# Tuning a minibinder against a Tremellales SET domain protein

The target is a SET domain-containing protein from Tremellales, possibly just one domain of it.

Target sequence: MTRALAHDSNPPPNWPEGIIYLTKCRLSPTFPTSLIPLISSNGRFLPRSIIHPSSVLIKRIDKVDHPAKGQNGLFAKGKIKPGILIIPYFGIIHATFTLDQSGSQSQSQSQSLSNSGKEGRDRNRVPYQDKDEHEDSDYDLSLLRISASEITNPFPGYHISIGIDAAHMGNAARFVNDYRGINDSGGPNAEFRLGKGENGELQMEIWSLPLKLNKKNRGNQVTAAAAATGISKGDEILVSYGKGWWGARNQGT

Starting minibinder: SEEALARRLRRRALREAEEADEAIEAGDRGRRRRLGLSEEEADVLWRYLYPRSKKAAALLFFVFENGFSEENRREIEQFIRLLRRLA

This is the structural model for those sequences.
Amino acid sequence: MTRALAHDSNPPPNWPEGIIYLTKCRLSPTFPTSLIPLISSNGRFLPRSIIHPSSVLIKRIDKVDHPAKGQNGLFAKGKIKPGILIIPYFGIIHATFTLDQSGSQSQSQSQSLSNSGKEGRDRNRVPYQDKDEHEDSDYDLSLLRISASEITNPFPGYHISIGIDAAHMGNAARFVNDYRGINDSGGPNAEFRLGKGENGELQMEIWSLPLKLNKKNRGNQVTAAAAATGISKGDEILVSYGKGWWGARNQGT
Amino acid sequence: SEEALARRLRRRALREAEEADEAIEAGDRGRRRRLGLSEEEADVLWRYLYPRSKKAAALLFFVFENGFSEENRREIEQFIRLLRRLA
């Protein structure tokens, strides 16, 4: 009874207990409505369901020298061509606010002159945050960041971080590992990209690396050959977490 | 040992992040804002952090590539908290 009630659909093989399987992102109950147009071009968050792709599988890592030994990884079930979408990254979408202490006043002054109504105050109020529930999550990816000084920021004076956290709910993408420290990896074979779902929503996606020359990996001068041939059946799908977590900033990077 | 080196590098990175966070809070624009580890040292610290906290490992390379700035204050504070927890 309890196992079926929370999942969006039947989970893929080897799905762990205690984690809700999602076929689309969910918004945090406290996610501010004023931020929805920034993550969905339609102004409404109505993502379409995407089921588990047949190209990947979840498998336990038994390799002795693997930094994530004993955890699950994400593996190619068959050959994956270069430069294609492998799987979107699902989780709960949340917003965190950090007060700008650098003293910028330009946006605050404009809004204080133009708005004194109840509706203006409610729209611009920062939701209460007792604790950042996502701050220690190994599964929280950055989706979008908005500087406190951006003129279009609906919360002047605050830096806004929008993330996707797959710690408690998500899909198989949550099991992807970083390439570093894995013997003979030669670099990542996949990357995070910011894309859009069918209904205009921002979507964090894992893509196989394209045929053209790789960007250089940190501390690794080996380039391109594995990325040029795609990902072989049975190979682990490996990304660079540093770039993927923050290289997907909307328009700012 | 590599672990002993990694623990020293963790303490050094923590100290540098704390100094940068204090400078940002004080509004000091003239402070140098980059992590002072070499690539080799960052790789050693990476191997130590990743099995213990993937978030700390990701934040290591985030600050290594981007430095310490007011815009990144949230990540700097998370990095500090996670490095302290692993002490």
């Amino acid at each position: 009874m309890t196992r079926a009630l929370a999942h969006d659909s039947n989970p893929p093989p080897n799905w762990p207990e205690g984690i809700i399987y999602l076929t689309k992102c969910r918004l945090s109950p406290t996610f501010p409505t004023s931020l929805i147009p920034l993550i969905s071009s339609n102004g409404r968050f109505l993502p379409r369901s995407i089921i588990h792709p047949s190209s990947v599988l979840i498998k336990r890592i038994d390799k002795v020298d693997h930094p994530a030994k004993g955890q699950n990884g994400l593996f190619a079930k068959g050959k994956i061509k270069p430069g294609i979408l492998i799987i979107p990254y699902f989780g709960i979408i949340h917003a965190t606010f950090t007060l700008d202490q650098s003293g910028s006043q330009s946006q605050s002054q404009s809004q204080s002159l133009s708005n004194s109504g109840k509706e203006g105050r409610d729209r611009n109020r920062v939701p209460y945050q007792d604790k950042d529930e996502h701050e220690d999550s190994d599964y929280d990816l950055s989706l979008l960041r908005i500087s406190a000084s951006e003129i279009t920021n609906p919360f002047p004076g605050y830096h806004i971080s929008i993330g996707i956290d797959a710690a408690h709910m998500g899909n198989a993408a949550r099991f992807v590992n970083d390439y570093r420290g894995i013997n003979d990896s030669g670099g990542p074979n996949a990357e995070f990209r910011l894309g859009k779902g069918e209904n205009g929503e921002l979507q964090m996606e894992i893509w196989s690396l394209p045929l053209k020359l790789n960007k250089k990996n940190r501390g690794n001068q080996v380039t391109a050959a594995a990325a040029a041939t795609g990902i072989s059946k049975g190979d682990e799908i490996l990304v660079s977490y540093g770039k993927g977590w923050w290289g997907a900033r909307n328009q700012g990077t | 040992s590599e672990e002993a080196l990694a623990r020293r590098l963790r303490r050094r990175a923590l100290r540098e992040a704390e100094e940068a966070d204090e400078a940002i809070e004080a509004g000091d624009r003239g402070r140098r804002r980059r992590l002072g580890l070499s690539e080799e040292e960052a790789d050693v610290l990476w191997r130590y952090l990743y099995p213990r906290s993937k978030k700390a490992a990701a934040l290591l390379f985030f600050v290594f590539e981007n430095g310490f700035s007011e815009e990144n204050r949230r990540e700097i504070e998370q990095f500090i908290r996670l490095l302290r927890r692993l002490a």

Every structure and change in binding described here comes from computation, not measurement.

## Helix 1 and the helix 2–3 junction

The L5R mutant shows essentially unchanged predicted binding. Binder position 5, in helix 1, makes no lasting contact with the target as either leucine or arginine. The starting sequence remains the working design.

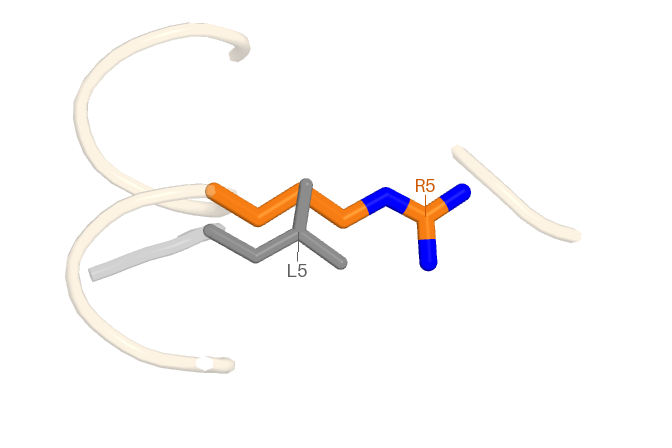
L5R has no target residue close enough to draw; close-ups show old side chains in gray, new ones in orange and target residues in blue. Dashes in these pictures mark polar contacts in a single prediction; the description keeps to bonds found in a majority of the models.

For W46R+Y50S+K54R, the modelled interface binds worse. In the working design, W46 rests against the target's D178 and R180. Y50 touches the target's P67 and Y241 and hydrogen-bonds to N177 and the D178 backbone, while K54 hydrogen-bonds to its Q71, N177 and D138. The mutant has no reliable placement. Losing aromatic surface is a plausible cause, but the replacements cannot be judged separately.

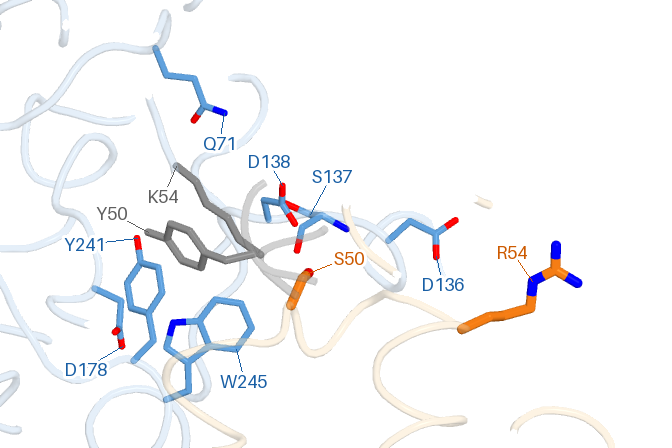
K54R and Y50S, overlaid on the earlier pose, near the target's Q71, D138, D178 and Y241.

## Helix 4 and the loop before it

With R81K in place, predicted binding is weaker than for the working design. R81, in binder helix 4, lies against the target's E135 and forms a salt bridge with it. Lysine keeps the charge, yet its pose is uncertain, suggesting that arginine's reach or broad guanidinium group matters here.

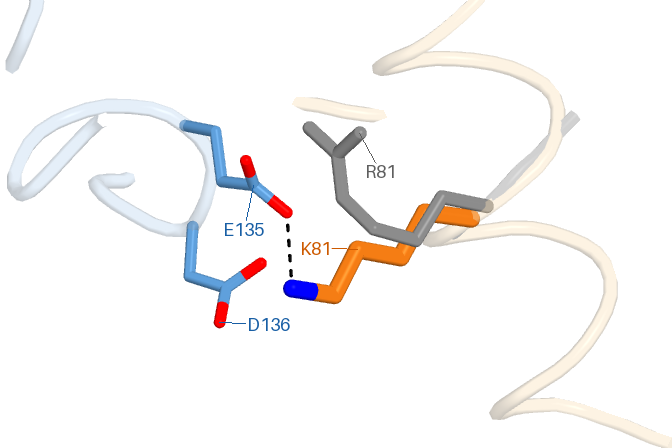
R81K beside the target's E135 and D136.

The E39D+E71N mutant shows reduced predicted binding. The binder's E39 has no persistent target contact, and E71 hydrogen-bonds to the target's R145 through its backbone, which asparagine could also do. The model cannot settle on a pose, and the old contacts don't explain why.

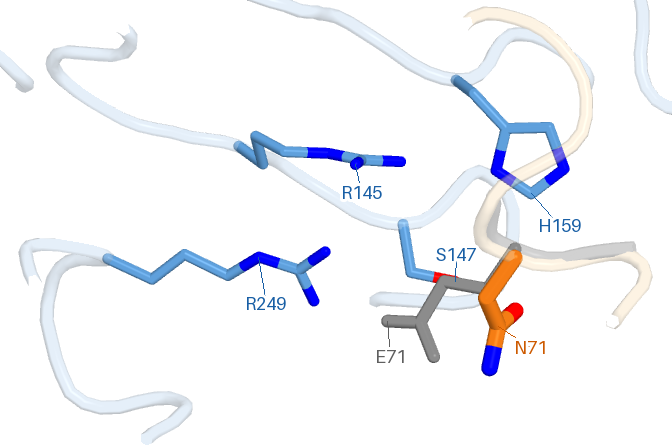
E71N, overlaid on the earlier pose, near the target's R145, S147 and H159.

## The aromatic face and its neighbors

For F61L+F64Y, the interface is predicted to bind better. Both positions sit in binder helix 3. F61 touched only the target's R180, whereas L61 also reaches Y241 and G242; residue 64 stays off the interface. Elsewhere, the binder's A58 meets the target's Y241, and its E70 hydrogen-bonds to the target's H159. Leucine may fit more snugly than phenylalanine, though neither replacement is tested alone. This becomes the working design.

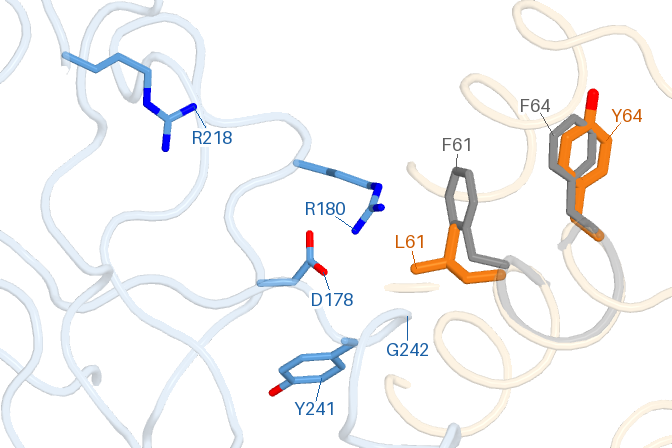
F61L and F64Y with the target's R180, Y241 and G242.

With Y50L+L61F+E75D in place, modelled binding is weaker. The mutant removes Y50's ring and hydroxyl, restores phenylalanine at 61, and shortens E75, which forms a salt bridge with the target's R145 and touches its W246. No dependable pose emerges, and any of these replacements could be responsible.

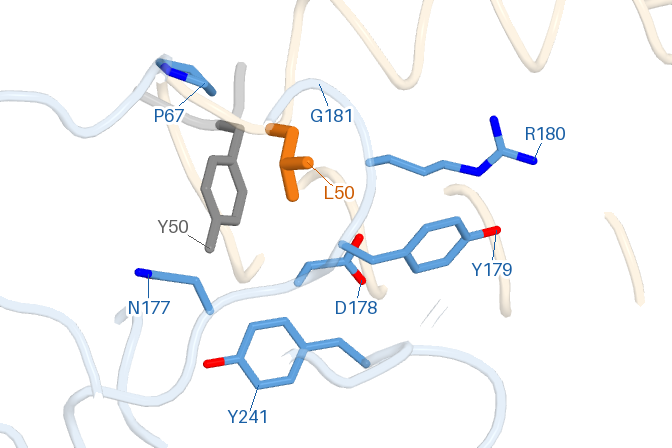
Y50L among the target's P67, N177, D178 and Y241.

The E75T mutant shows sharply reduced predicted binding, with no trustworthy placement. Threonine in helix 4 lacks the charge to pair with the target's R145 and is probably too short to reach W246. Its branched side chain also suits a helix less well.

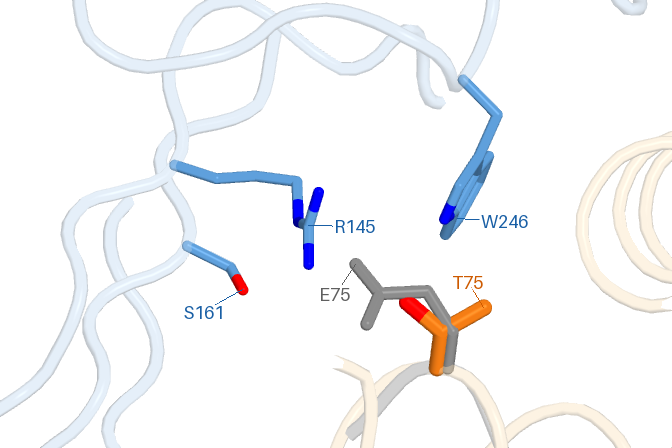
E75T, overlaid on the earlier pose, near the target's R145, S161 and W246.

For W46Y, the modelled interface binds about the same. Tyrosine in helix 2 keeps tryptophan's contacts with the target's D178 and R180 and adds a hydrogen bond to D178, while the binder's K55 stops leaning on the target's E135. Either ring seems to serve, and the working design keeps W46.

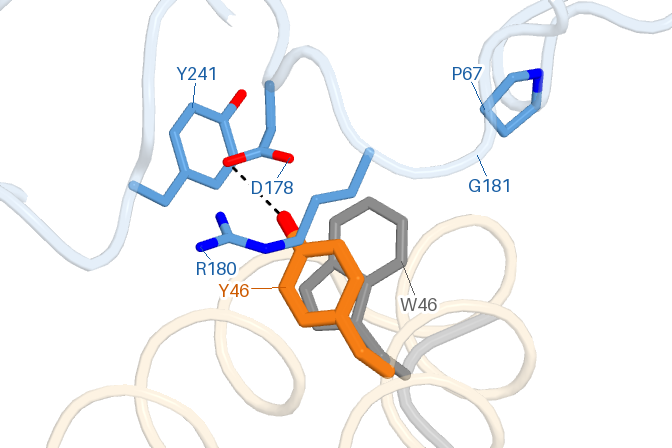
W46Y against the target's D178 and R180.

## The acidic stretch and the flanking loops

With K55L in place, predicted binding is far weaker. K55, in helix 3, forms a salt bridge with the target's D140, hydrogen-bonds to the backbone of H134 and E135, and lies along S137 and W246. Leucine's side chain can make none of those polar bonds, which probably explains why the mutant finds no convincing pose.

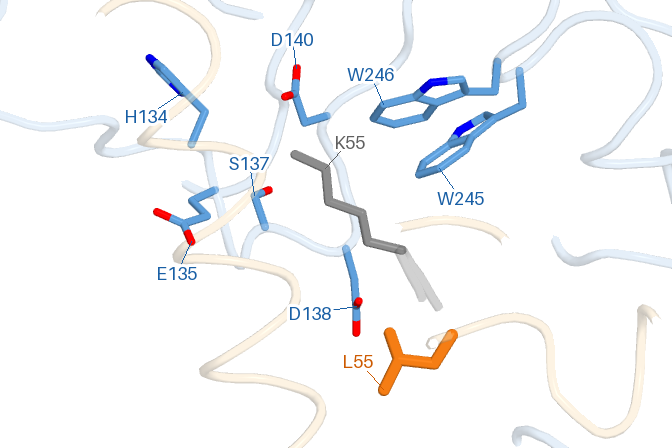
K55L, overlaid on the earlier pose, near the target's E135, D138, D140 and W246.

The E70T+N72E+R85E mutant shows greatly reduced predicted binding. In the working design, loop residues E70 and N72 hydrogen-bond to the target's H159 and R145, respectively, and R85 forms a salt bridge with its D136. The new pose is unresolved. Reversing the charge beside D136 could cause repulsion, but that effect is not isolated.

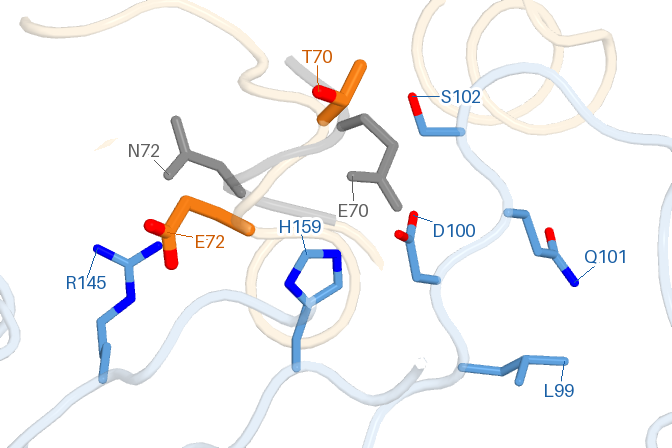
E70T and N72E, overlaid on the earlier pose, near the target's D100, Q101, R145 and H159.

For R29Q+S53Y+E70R, the interface is predicted to bind worse. The binder's R29 hydrogen-bonds to the target's S102, and its S53 only grazes D138. E70 sits near the target's like-charged D100, so arginine looks attractive there on charge alone. Any such benefit fails to show in this combination, which cannot be placed reliably.

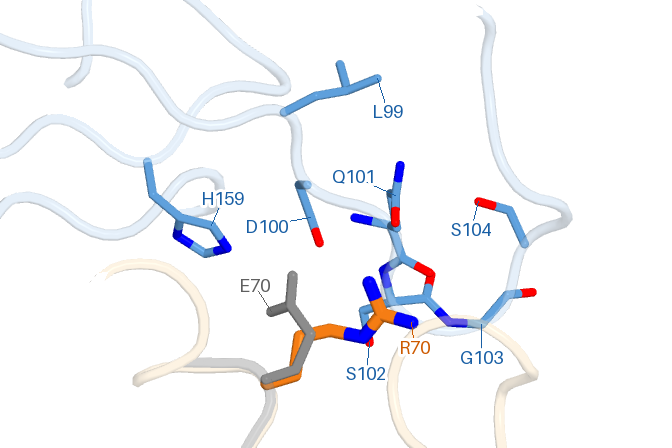
E70R, overlaid on the earlier pose, near the target's D100, Q101 and H159.

With S53N in place, modelled binding is weaker and the pose is doubtful. Serine's faint contact with the target's D138 explains little. Perhaps the short loop between binder helices 2 and 3 needs a small residue, which would also fit the earlier result with tyrosine.

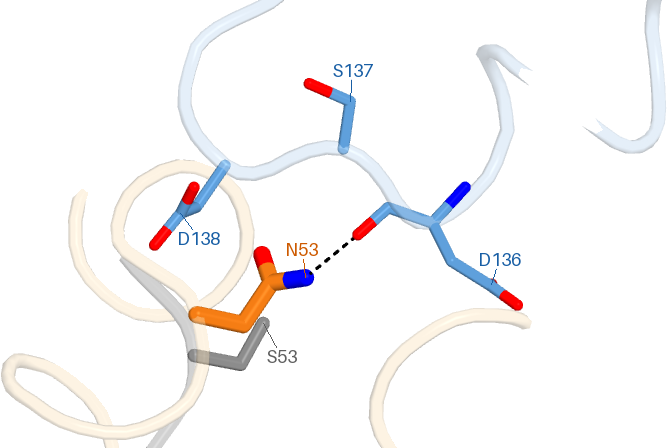
S53N beside the target's D136, S137 and D138.

## Around the target's R180, Y241 and W246

The L61K mutant shows improved predicted binding. Locally, this is surprising: lysine gives up leucine's contacts with the target's Y241 and G242 and puts a positive charge near R180, which it still touches. However, the whole pose shifts. The binder's W46 gains a hydrogen bond to the R180 backbone, and its Y50 settles against the target's A68 and N177, although K54 and K55 lose some bonds. The benefit may come from this reseating, and K61 joins the working design.

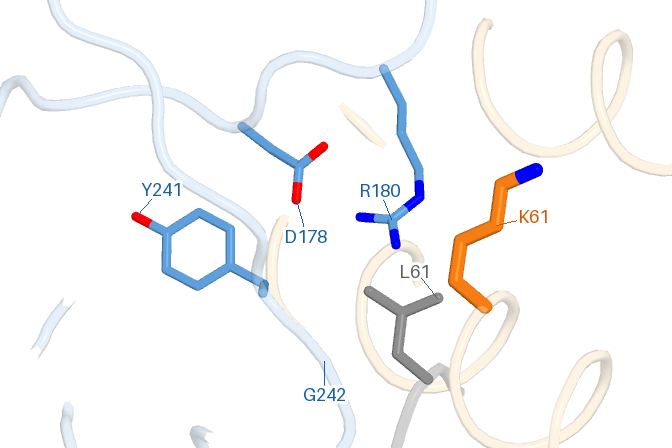
L61K with the target's D178, R180, Y241 and G242.

For E16Q, the modelled interface binds far worse. Neither residue holds a target contact from helix 1, and the binder's K54 merely trades a hydrogen bond with the target's Q71 for one with N177. These contacts don't account for so large a drop.

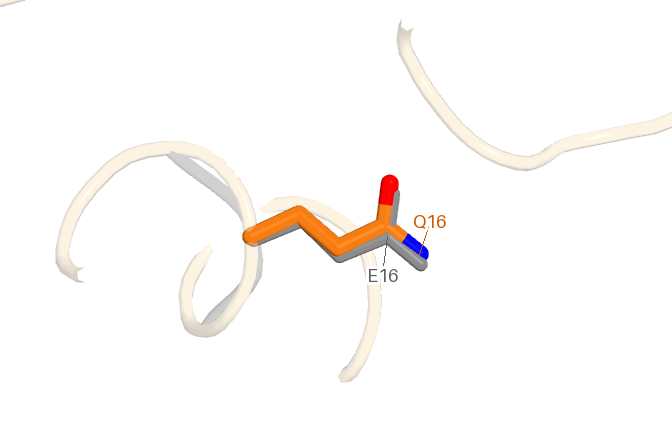
E16Q, with the old binder overlaid on the new pose and no target residue close enough to draw.

With K54R in place, predicted binding is far weaker. K54 begins helix 3, hydrogen-bonding to the target's Q71 and, through its backbone, to D138. The arginine mutant has no well-defined pose. Since the charge is conserved, the bulkier tip may be the problem, consistent with the earlier combination containing K54R.

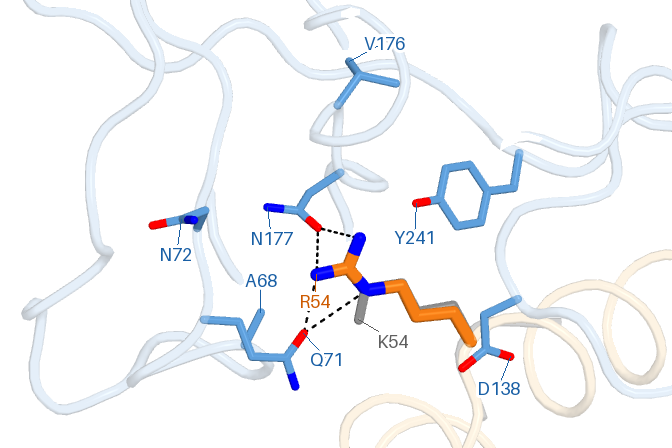
K54R among the target's Q71, D138, N177 and Y241.

The A42F mutant shows improved predicted binding. Alanine in helix 2 had no stable target contact, whereas phenylalanine lies against the target's R180, a natural partner for an aromatic ring. The binder's K61 leaves R180 and forms a salt bridge with the target's D178, and its Y50 gains a hydrogen bond to the target's Y241. Both the new ring and the better charge pairing plausibly help. F42 is carried forward.

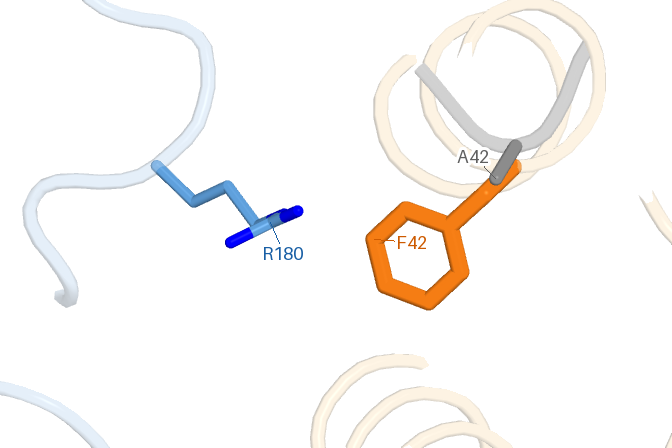
A42F against the target's R180.

For K55R+A58I+F62R, all in helix 3, the interface is predicted to bind better. R55 keeps contact with the target's D136 and W246 but hydrogen-bonds to the backbone of S137 and D140 instead of H134 and E135. I58 offers more hydrophobic surface than alanine to the same target residues, Y241 and W246. R62 exchanges phenylalanine's contact with W246 for a hydrogen bond to the target's G242 backbone.

Elsewhere, the binder's Q78 bonds to the target's E135 backbone, while Y50 loses touch with Y241 and E75 loses its salt bridge to R145. No single replacement can take the credit, and all are kept.

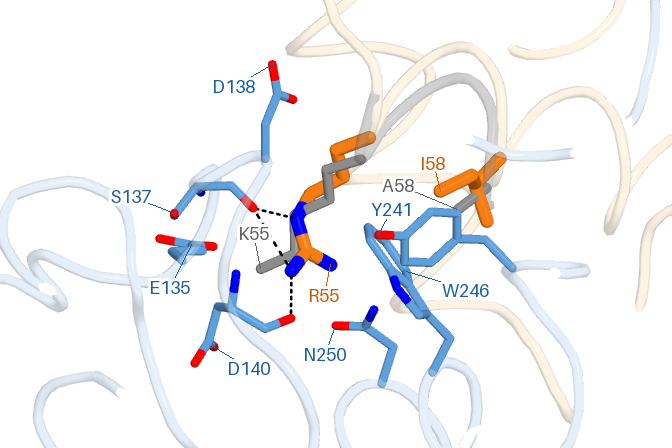
K55R and A58I near the target's S137, D138, D140, Y241 and W246.

## What this target wants

That last mutant is the best design overall, with a confidently modelled interface and far better predicted binding than the start. It differs from the start by A42F+K55R+A58I+F61K+F62R+F64Y.

Final sequence: SEEALARRLRRRALREAEEADEAIEAGDRGRRRRLGLSEEEFDVLWRYLYPRSKRAAILLKRVYENGFSEENRREIEQFIRLLRRLA

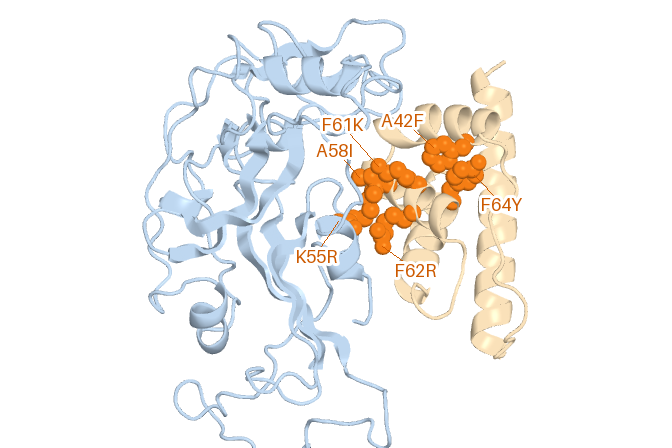
The final complex, with the target in pale blue, the binder in pale orange and side chains that differ from the start as orange spheres.

On binder helix 2, the predictions favor aromatic rings: F42 against the target's R180, tryptophan or tyrosine at 46 over D178 and R180, and Y50 between P67 and N177.

On helix 3, they favor lysine specifically at 54, beside the target's D138, and a long basic side chain at 55 that can bond to the neighboring backbone. K61 pairs with the target's D178. Hydrophobic I58 against Y241 and W246, and R62 reaching G242, are supported only as part of a combination.

On helix 4, they favor polar and basic partners for the target's acidic E135 and D136, supplied by Q78, R81 and R85, with L82 resting alongside.

The predictions argue against leucine at 55, enlarging S53, and shortening E75, although its salt bridge is absent from the final model. They also warn against assuming that a mild replacement is harmless: K54R, R81K and even the off-interface E16Q all weaken computed binding.